# Designing a minibinder against ribosomal protein L17

The target is L17, a protein of the large (50S) ribosomal subunit, here from the Parcubacteria group. Its site combines a loop near the N-terminus with neighbouring helices.

Target sequence: MRHRNKPTISSPFRRRDNSLFKNLAVSLILHENVKTTCSRAKIVRARVERFITKAKQGNLTARRALLRSLGREGAVRKLLEELGPRYKERNGGYTRIVKLGVRKGDGADISQISFV

Starting 67-residue minibinder: DPAEEYFDDLPPGLDVDQFLPLATRQINAQIDRAYAALGIDDPDQREEDFDYLLTVTFLRWEALEAQ

Structure prediction before any mutation:
């Protein structure tokens, strides 16, 4: 057993309890549609559109970077094999946000984000 | 939480379109400072750190806006 092994440089910031936008991004990539608050939809849009632009590069560097960002091989595969090629001829604007109204419990403005 | 020590409070009353660029600027500054101090030069690590810091900053901002 390797007791003193330090295989990689640890992040000065990493906490394991914060995956909100990672999970939203994975859901959007896999299901192509997510309902969430309008503020969260705008944030996840910015992140997922960057991921699609990176996926269009189609190389090993892009695959590794996407896997570190998302942690889900299925989502990374879909980005590289489906979404990147799908939007090869488009520069940004891969998603659409539609307001759905307010959520009853807390009155939050809810939107649906999906791919164009 | 170390992330709380790195961020100043943002102005009150921001909407998300104002929040995101300001938070992004602060996050990049914090990452630049920490990476320089530790000698880190790893773009993949930077993407993970950015996602984490954005999440914690957003949740604090969202909670303040919900009061």
């Amino acid at each position: 057993m390797r007791h003193r092994n330090k295989p990689t440089i640890s992040s000065p910031f990493r906490r394991r309890d914060n995956s909100l936008f990672k999970n939203l991004a994975v859901s959007l990539i896999l299901h192509e549609n997510v309902k969430t608050t309008c503020s969260r939809a705008k944030i996840v849009r910015a992140r997922v559109e960057r991921f699609i632009t990176k996926a269009k590069q189609g190389n090993l560097t892009a695959r590794r970077a996407l896997l570190r960002s998302l942690g889900r091989e299925g989502a990374v595969r879909k980005l590289l094999e489906e979404l990147g090629p799908r939007y090869k001829e488009r520069n940004g604007g891969y998603t659409r946000i539609v307001k759905l109204g307010v959520r009853k419990g807390d009155g939050a403005d809810i939107s649906q984000i999906s791919f164009v | 939480d170390p992330a709380e020590e790195y961020f100043d409070d943002l102005p009150p009353g921001l909407d998300v379109d104002q929040f995101l660029p300001l938070a992004t600027r602060q996050i990049n500054a914090q990452i630049d400072r920490a990476y320089a101090a530790l000698g880190i030069d790893d773009p993949d690590q930077r993407e993970e750190d950015f996602d984490y810091l954005l999440t914690v900053t957003f949740l604090r901002w969202e909670a303040l806006e919900a009061q």

All structures here are predicted, and every binding outcome is computed from them rather than measured. Each mutant is made from, and compared with, the best design so far, called the baseline.

## The helical patch and the loop's edge

Mutating binder glutamate 62 to tyrosine is predicted to impair binding severely. Glu62, in helix 3, forms a salt bridge with target Arg40, which a neutral ring cannot replace. The mutant has no reliable docking position.

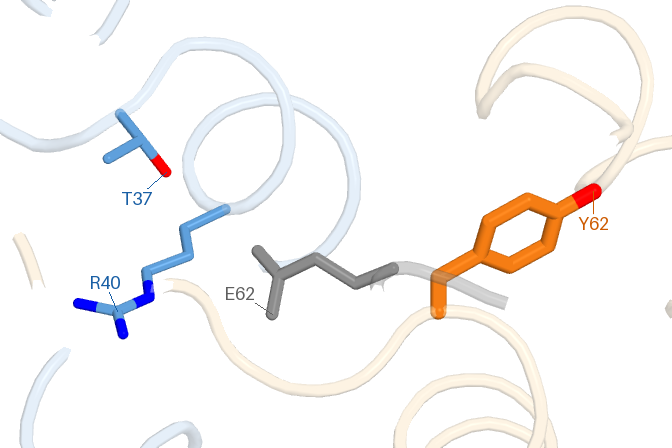
Glutamate 62 (gray) to tyrosine (orange), with target Thr37 and Arg40 in blue. Throughout, dashed lines are the polar contacts of just the one model drawn; some don't hold up in repeat predictions, and the text doesn't count them.

Phenylalanine 19 to lysine, in binder helix 2, gives a far poorer predicted binder. Phe19 rests against target Ile43, a hydrophobic partner probably ill suited to a charge. How this mutant would dock is uncertain.

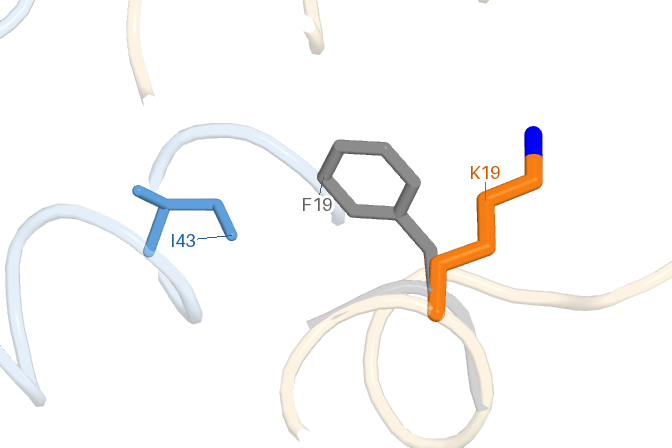
Phenylalanine 19 to lysine, overlaid on the earlier pose beside target Ile43.

For glutamine 45 to leucine, in binder helix 3, the predicted effect is positive. Leucine keeps glutamine's contact with target Ser11 and also reaches Ile9, plausibly adding hydrophobic packing. This becomes the baseline.

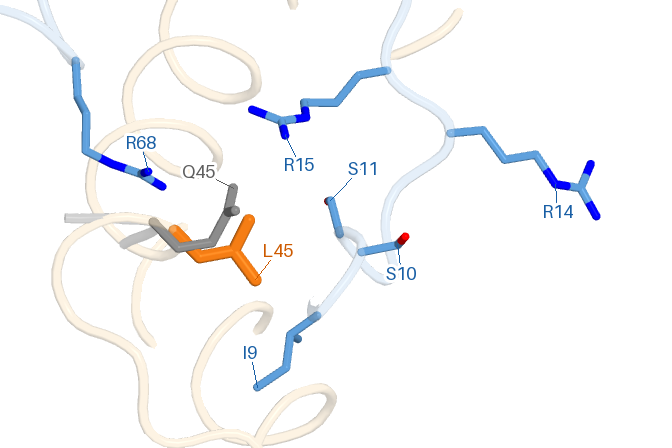
Glutamine 45 to leucine, with target Ile9, Ser11 and Arg15.

Changing binder glutamate 62 to lysine is expected to hurt. The bridge to target Arg40 disappears, lysine only grazes target Ser39, and binder Asp51, Leu59 and Trp61 lose packing. Both replacements at 62 suggest that the acid matters.

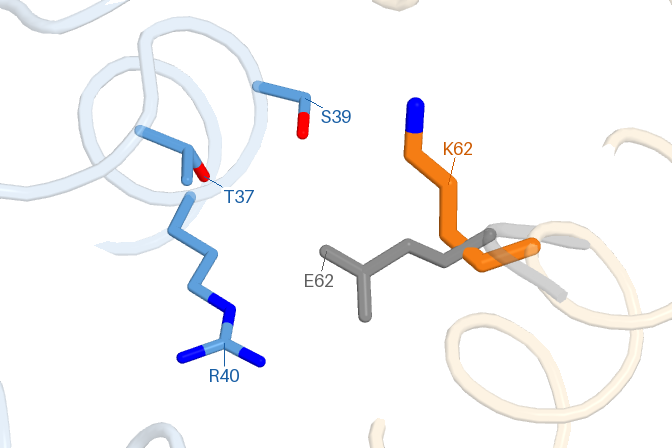
Glutamate 62 to lysine, with target Thr37, Ser39 and Arg40.

Leucine 54 to histidine, in binder helix 3, leaves predicted binding about the same. Leucine skims target Ile43 and Arg47, whereas histidine sits against Ile43. Binder Val16 and Phe19 lose contact with that isoleucine, perhaps cancelling the gain. The baseline keeps leucine.

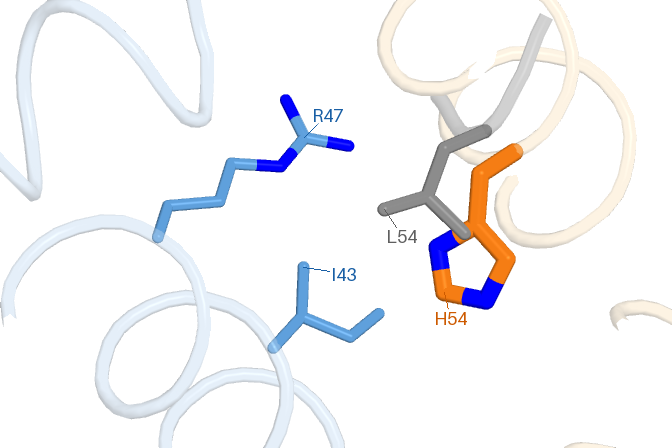
Leucine 54 to histidine, with target Ile43 and Arg47.

With phenylalanine 58 to histidine, a turn further along, the binder is predicted to bind worse. Phe58 lies against target Leu20, Phe21, Ser39, Arg40 and Ile43. Histidine hydrogen-bonds to Ser39 but loses Leu20, suggesting that this partly hydrophobic patch prefers the larger, nonpolar ring.

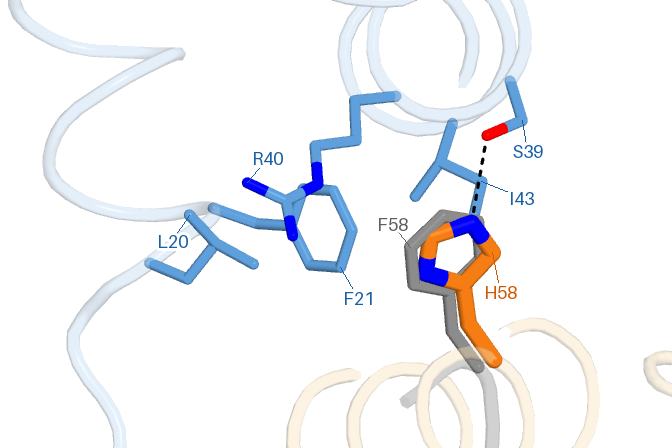
Phenylalanine 58 to histidine, with target Leu20, Phe21, Ser39, Arg40 and Ile43.

## The N-terminal loop and nearby arginines

Glutamine 30 to histidine, in binder helix 2, is predicted to improve binding. Glutamine hardly reaches target Phe13, while histidine settles against it. Ring packing may explain the gain, though binder Asp51 and Thr55 also add hydrogen bonds to target Arg47. His30 joins Leu45 in the baseline.

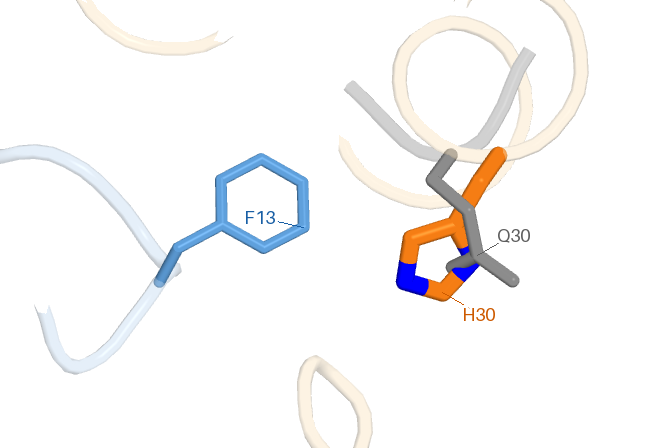
Glutamine 30 to histidine, with target Phe13.

The next mutant combines leucine 38 to alanine, isoleucine 40 to glycine and leucine 45 to glutamate, and is a better predicted binder. Binder Leu38, in helix 2, and Ile40, in the following loop, both lean on target Pro12, with Ile40 also meeting Ile9. Their smaller replacements only brush the target loop. Glu45 keeps target Ser11 and trades Ile9 for a salt bridge with Arg15.

Binder Asp41 now makes backbone-to-backbone hydrogen bonds with target Pro7 and Ile9, and binder Tyr35 reaches Ile9. Less bulk may let the main chains meet, but no one mutation can take the credit. All three carry forward.

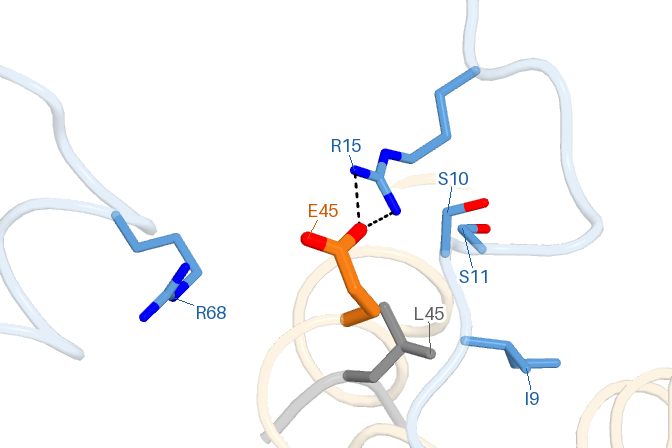
Leucine 45 to glutamate, with target Ile9, Ser11, Arg15 and Arg68.

Glutamate 48 to lysine, in binder helix 3, has a strongly negative predicted effect. Glu48 lies against target Arg15 and Arg68 and hydrogen-bonds to Ser69. Lysine still touches the arginines, but loses that bond and puts a positive charge close to Arg15, making repulsion a likely cause.

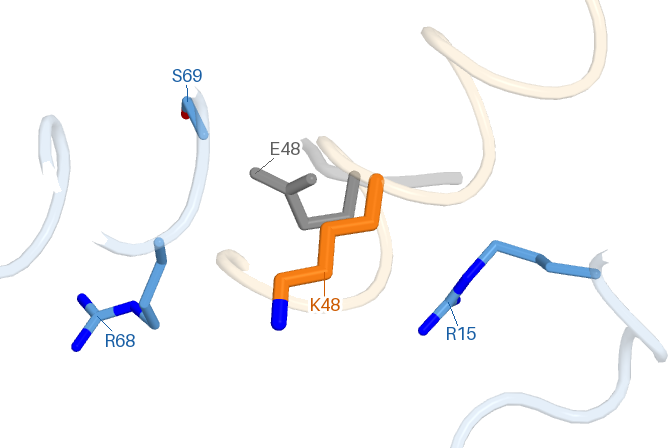
Glutamate 48 to lysine, with target Arg15, Arg68 and Ser69.

Next door, aspartate 49 to methionine is expected to hurt badly. Binder Asp49 hydrogen-bonds to target Ser11, touches Phe13 and pairs with Arg15. Methionine holds no lasting contact, the binder shifts, and helix 2 loses packing against target Pro12 and Phe13.

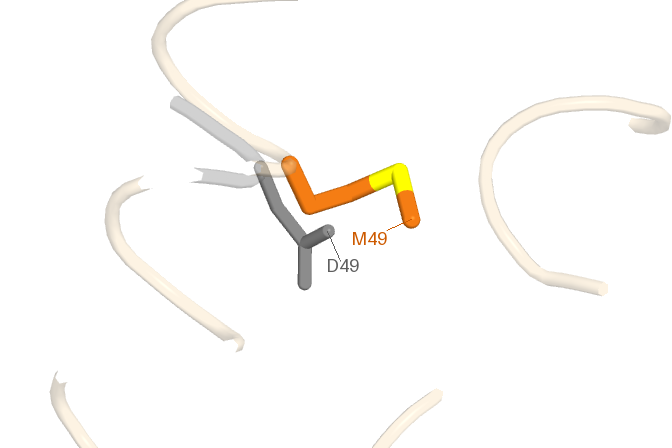
Aspartate 49 to methionine, with the old binder overlaid on the new pose and no target residue near enough to draw.

Tyrosine 35 to glutamine, in binder helix 2, makes a much poorer predicted binder. The ring covers target Ile9 and Pro12, while glutamine finds no stable partner. The binder moves and its Asp41 backbone bonds vanish, so the ring may help hold the target loop in place.

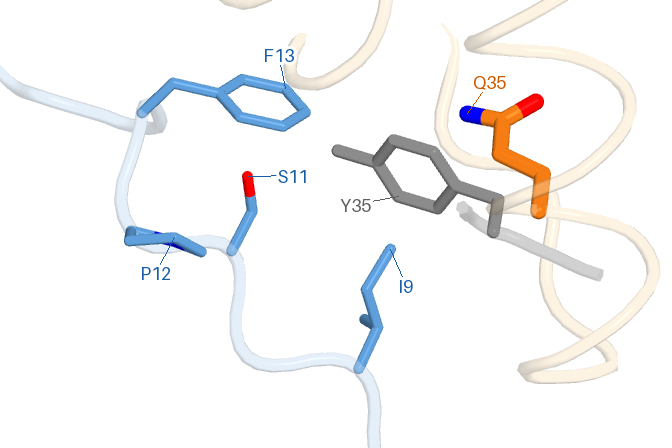
Tyrosine 35 to glutamine, with target Ile9, Ser11, Pro12 and Phe13.

Leucine 59 to phenylalanine, in binder helix 3, is predicted to impair binding. Leucine makes only glancing contact with target Asn18, Leu20 and Arg40, and phenylalanine packs against the first two. However, binder Ala34, Tyr35 and Asp41 lose contacts with the target loop, which may outweigh the local gain.

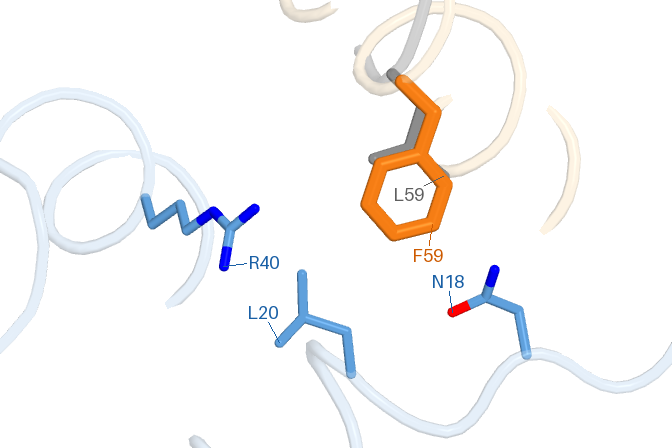
Leucine 59 to phenylalanine, with target Asn18, Leu20 and Arg40.

After glutamate 45 to methionine, the binder is predicted to bind far worse. Glu45 touches target Ser11 and bridges to Arg15, whereas the mutant cannot be placed with confidence. Since leucine was favorable here earlier, the need for an acid may depend on the trimmed residues at binder positions 38 and 40.

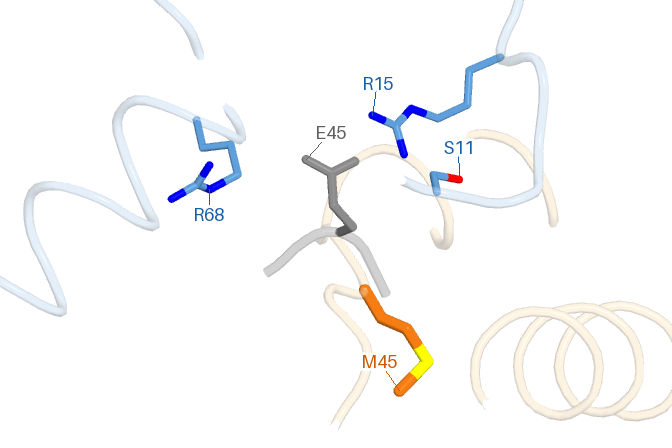
Glutamate 45 to methionine, overlaid on the earlier pose with target Ser11, Arg15 and Arg68.

Together, the binder mutations alanine 34 to valine, glycine 40 to isoleucine and threonine 55 to aspartate have a large negative predicted effect. Val34, in helix 2, keeps alanine's contacts with target Pro12 and Phe13. Ile40 packs against target Ile9 and Pro12, where glycine only skirted the loop. In helix 3, Asp55 keeps target Phe21 but exchanges Asn18 for a hydrogen bond to Ser19 and a salt bridge with Arg47.

Binder Asp41 loses its backbone bonds, possibly because of the restored bulk beside it, though the mutations' effects cannot be separated.

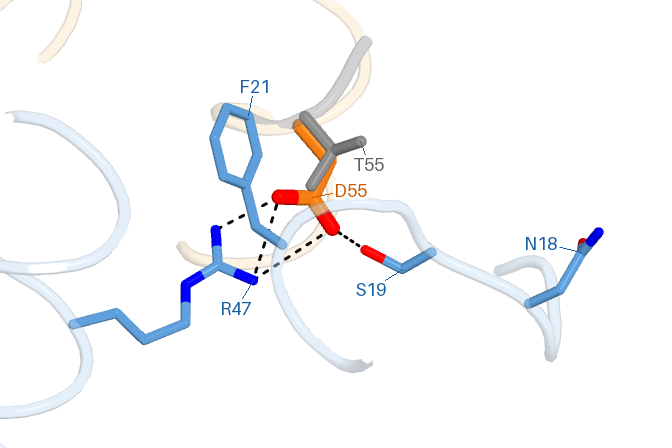
Threonine 55 to aspartate, with target Asn18, Ser19, Phe21 and Arg47.

Aspartate 41 to leucine, in the binder loop, is expected to hurt greatly. Backbone bonds to target Pro7 and Ile9 give way to no persistent contact. Leucine has the same backbone groups, so the contacts alone do not explain this. Aspartate may favor the required loop shape.

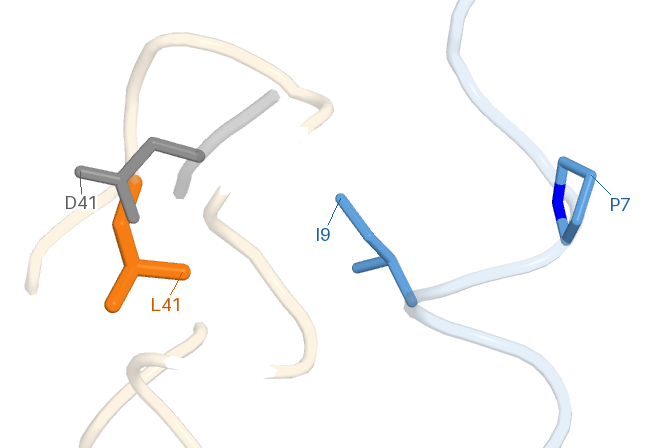
Aspartate 41 to leucine, with target Pro7 and Ile9.

Mutating binder aspartate 49 to isoleucine is predicted to impair binding sharply. Isoleucine retains target Phe13 but loses the bonds to Ser11 and Arg15, and the binder changes position. As with methionine, hydrophobic bulk seems unable to replace a polar anchor.

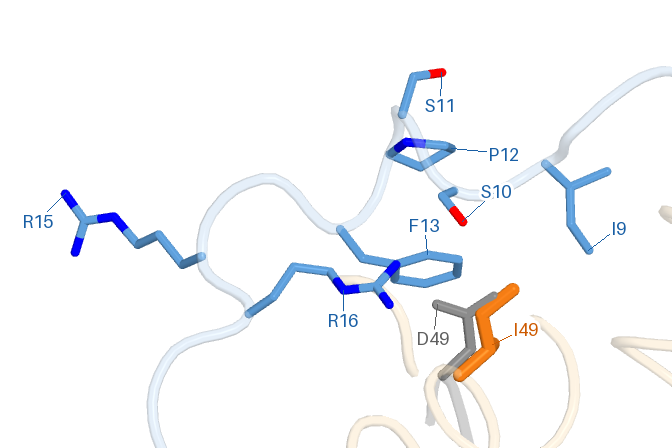
Aspartate 49 to isoleucine, with target loop residues including Ser11, Phe13 and Arg15.

## The rim of the helical patch

Valine 16 to aspartate, in binder helix 2, yields a far poorer predicted binder. Both residues touch target Ser39 and Lys42, and aspartate adds a hydrogen bond to Ser39, while binder Asp17 loses its packing against Lys42. These small changes do not explain so large a drop. Stripping water from a charged group may be the cost.

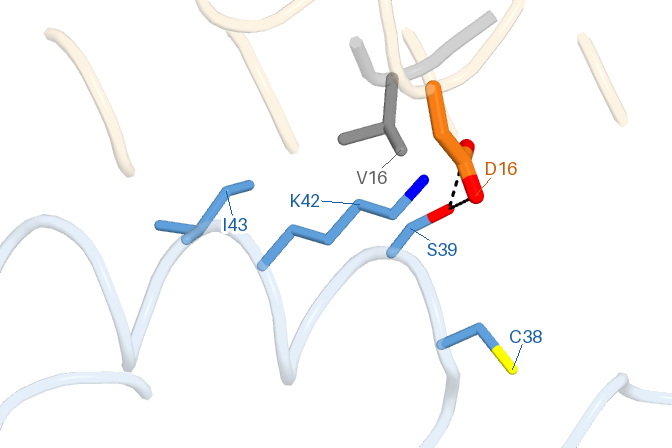
Valine 16 to aspartate, with target Cys38, Ser39, Lys42 and Ile43.

## The whole interface

The best design carries glutamine 30 to histidine, leucine 38 to alanine, isoleucine 40 to glycine and glutamine 45 to glutamate. It is predicted to bind far better than the start, with a confidently modelled interface.

Final sequence: DPAEEYFDDLPPGLDVDQFLPLATRQINAHIDRAYAAAGGDDPDEREEDFDYLLTVTFLRWEALEAQ

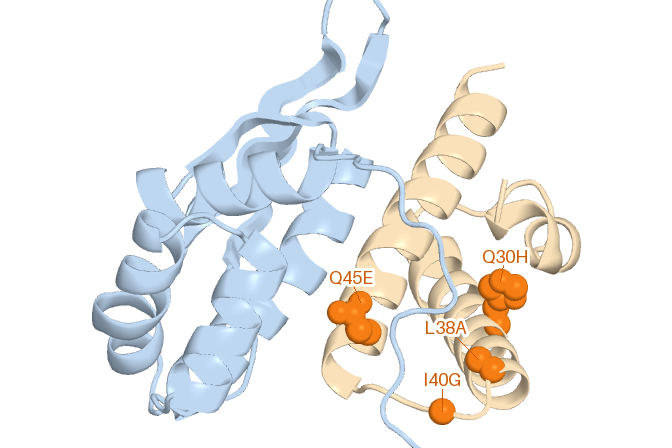
The final complex, with the target pale blue, the binder pale orange and side chains that differ from the start as orange spheres.

The predictions favor an acidic helix 3 facing this basic target. Binder Glu45 and Asp49 pair with target Arg15, Glu48 lies against target Arg15 and Arg68, and Glu62 pairs with target Arg40.

They also favor rings on the hydrophobic spots: binder Phe19 and Phe58 on target Ile43, His30 on target Phe13, and Tyr35 on target Ile9 and Pro12. Small residues at binder positions 38 and 40, in combination with Glu45, appear to let Asp41 pair its backbone with the target loop.

In the binder, the predictions argue against lysine at 19, 48 or 62, aspartate at 16, polar replacements for Tyr35 or Phe58, extra bulk at 59, and hydrophobic replacements for the final design's acids at 41, 45 and 49. A new local contact is not expected to help reliably if it costs the grip on the target's N-terminal loop.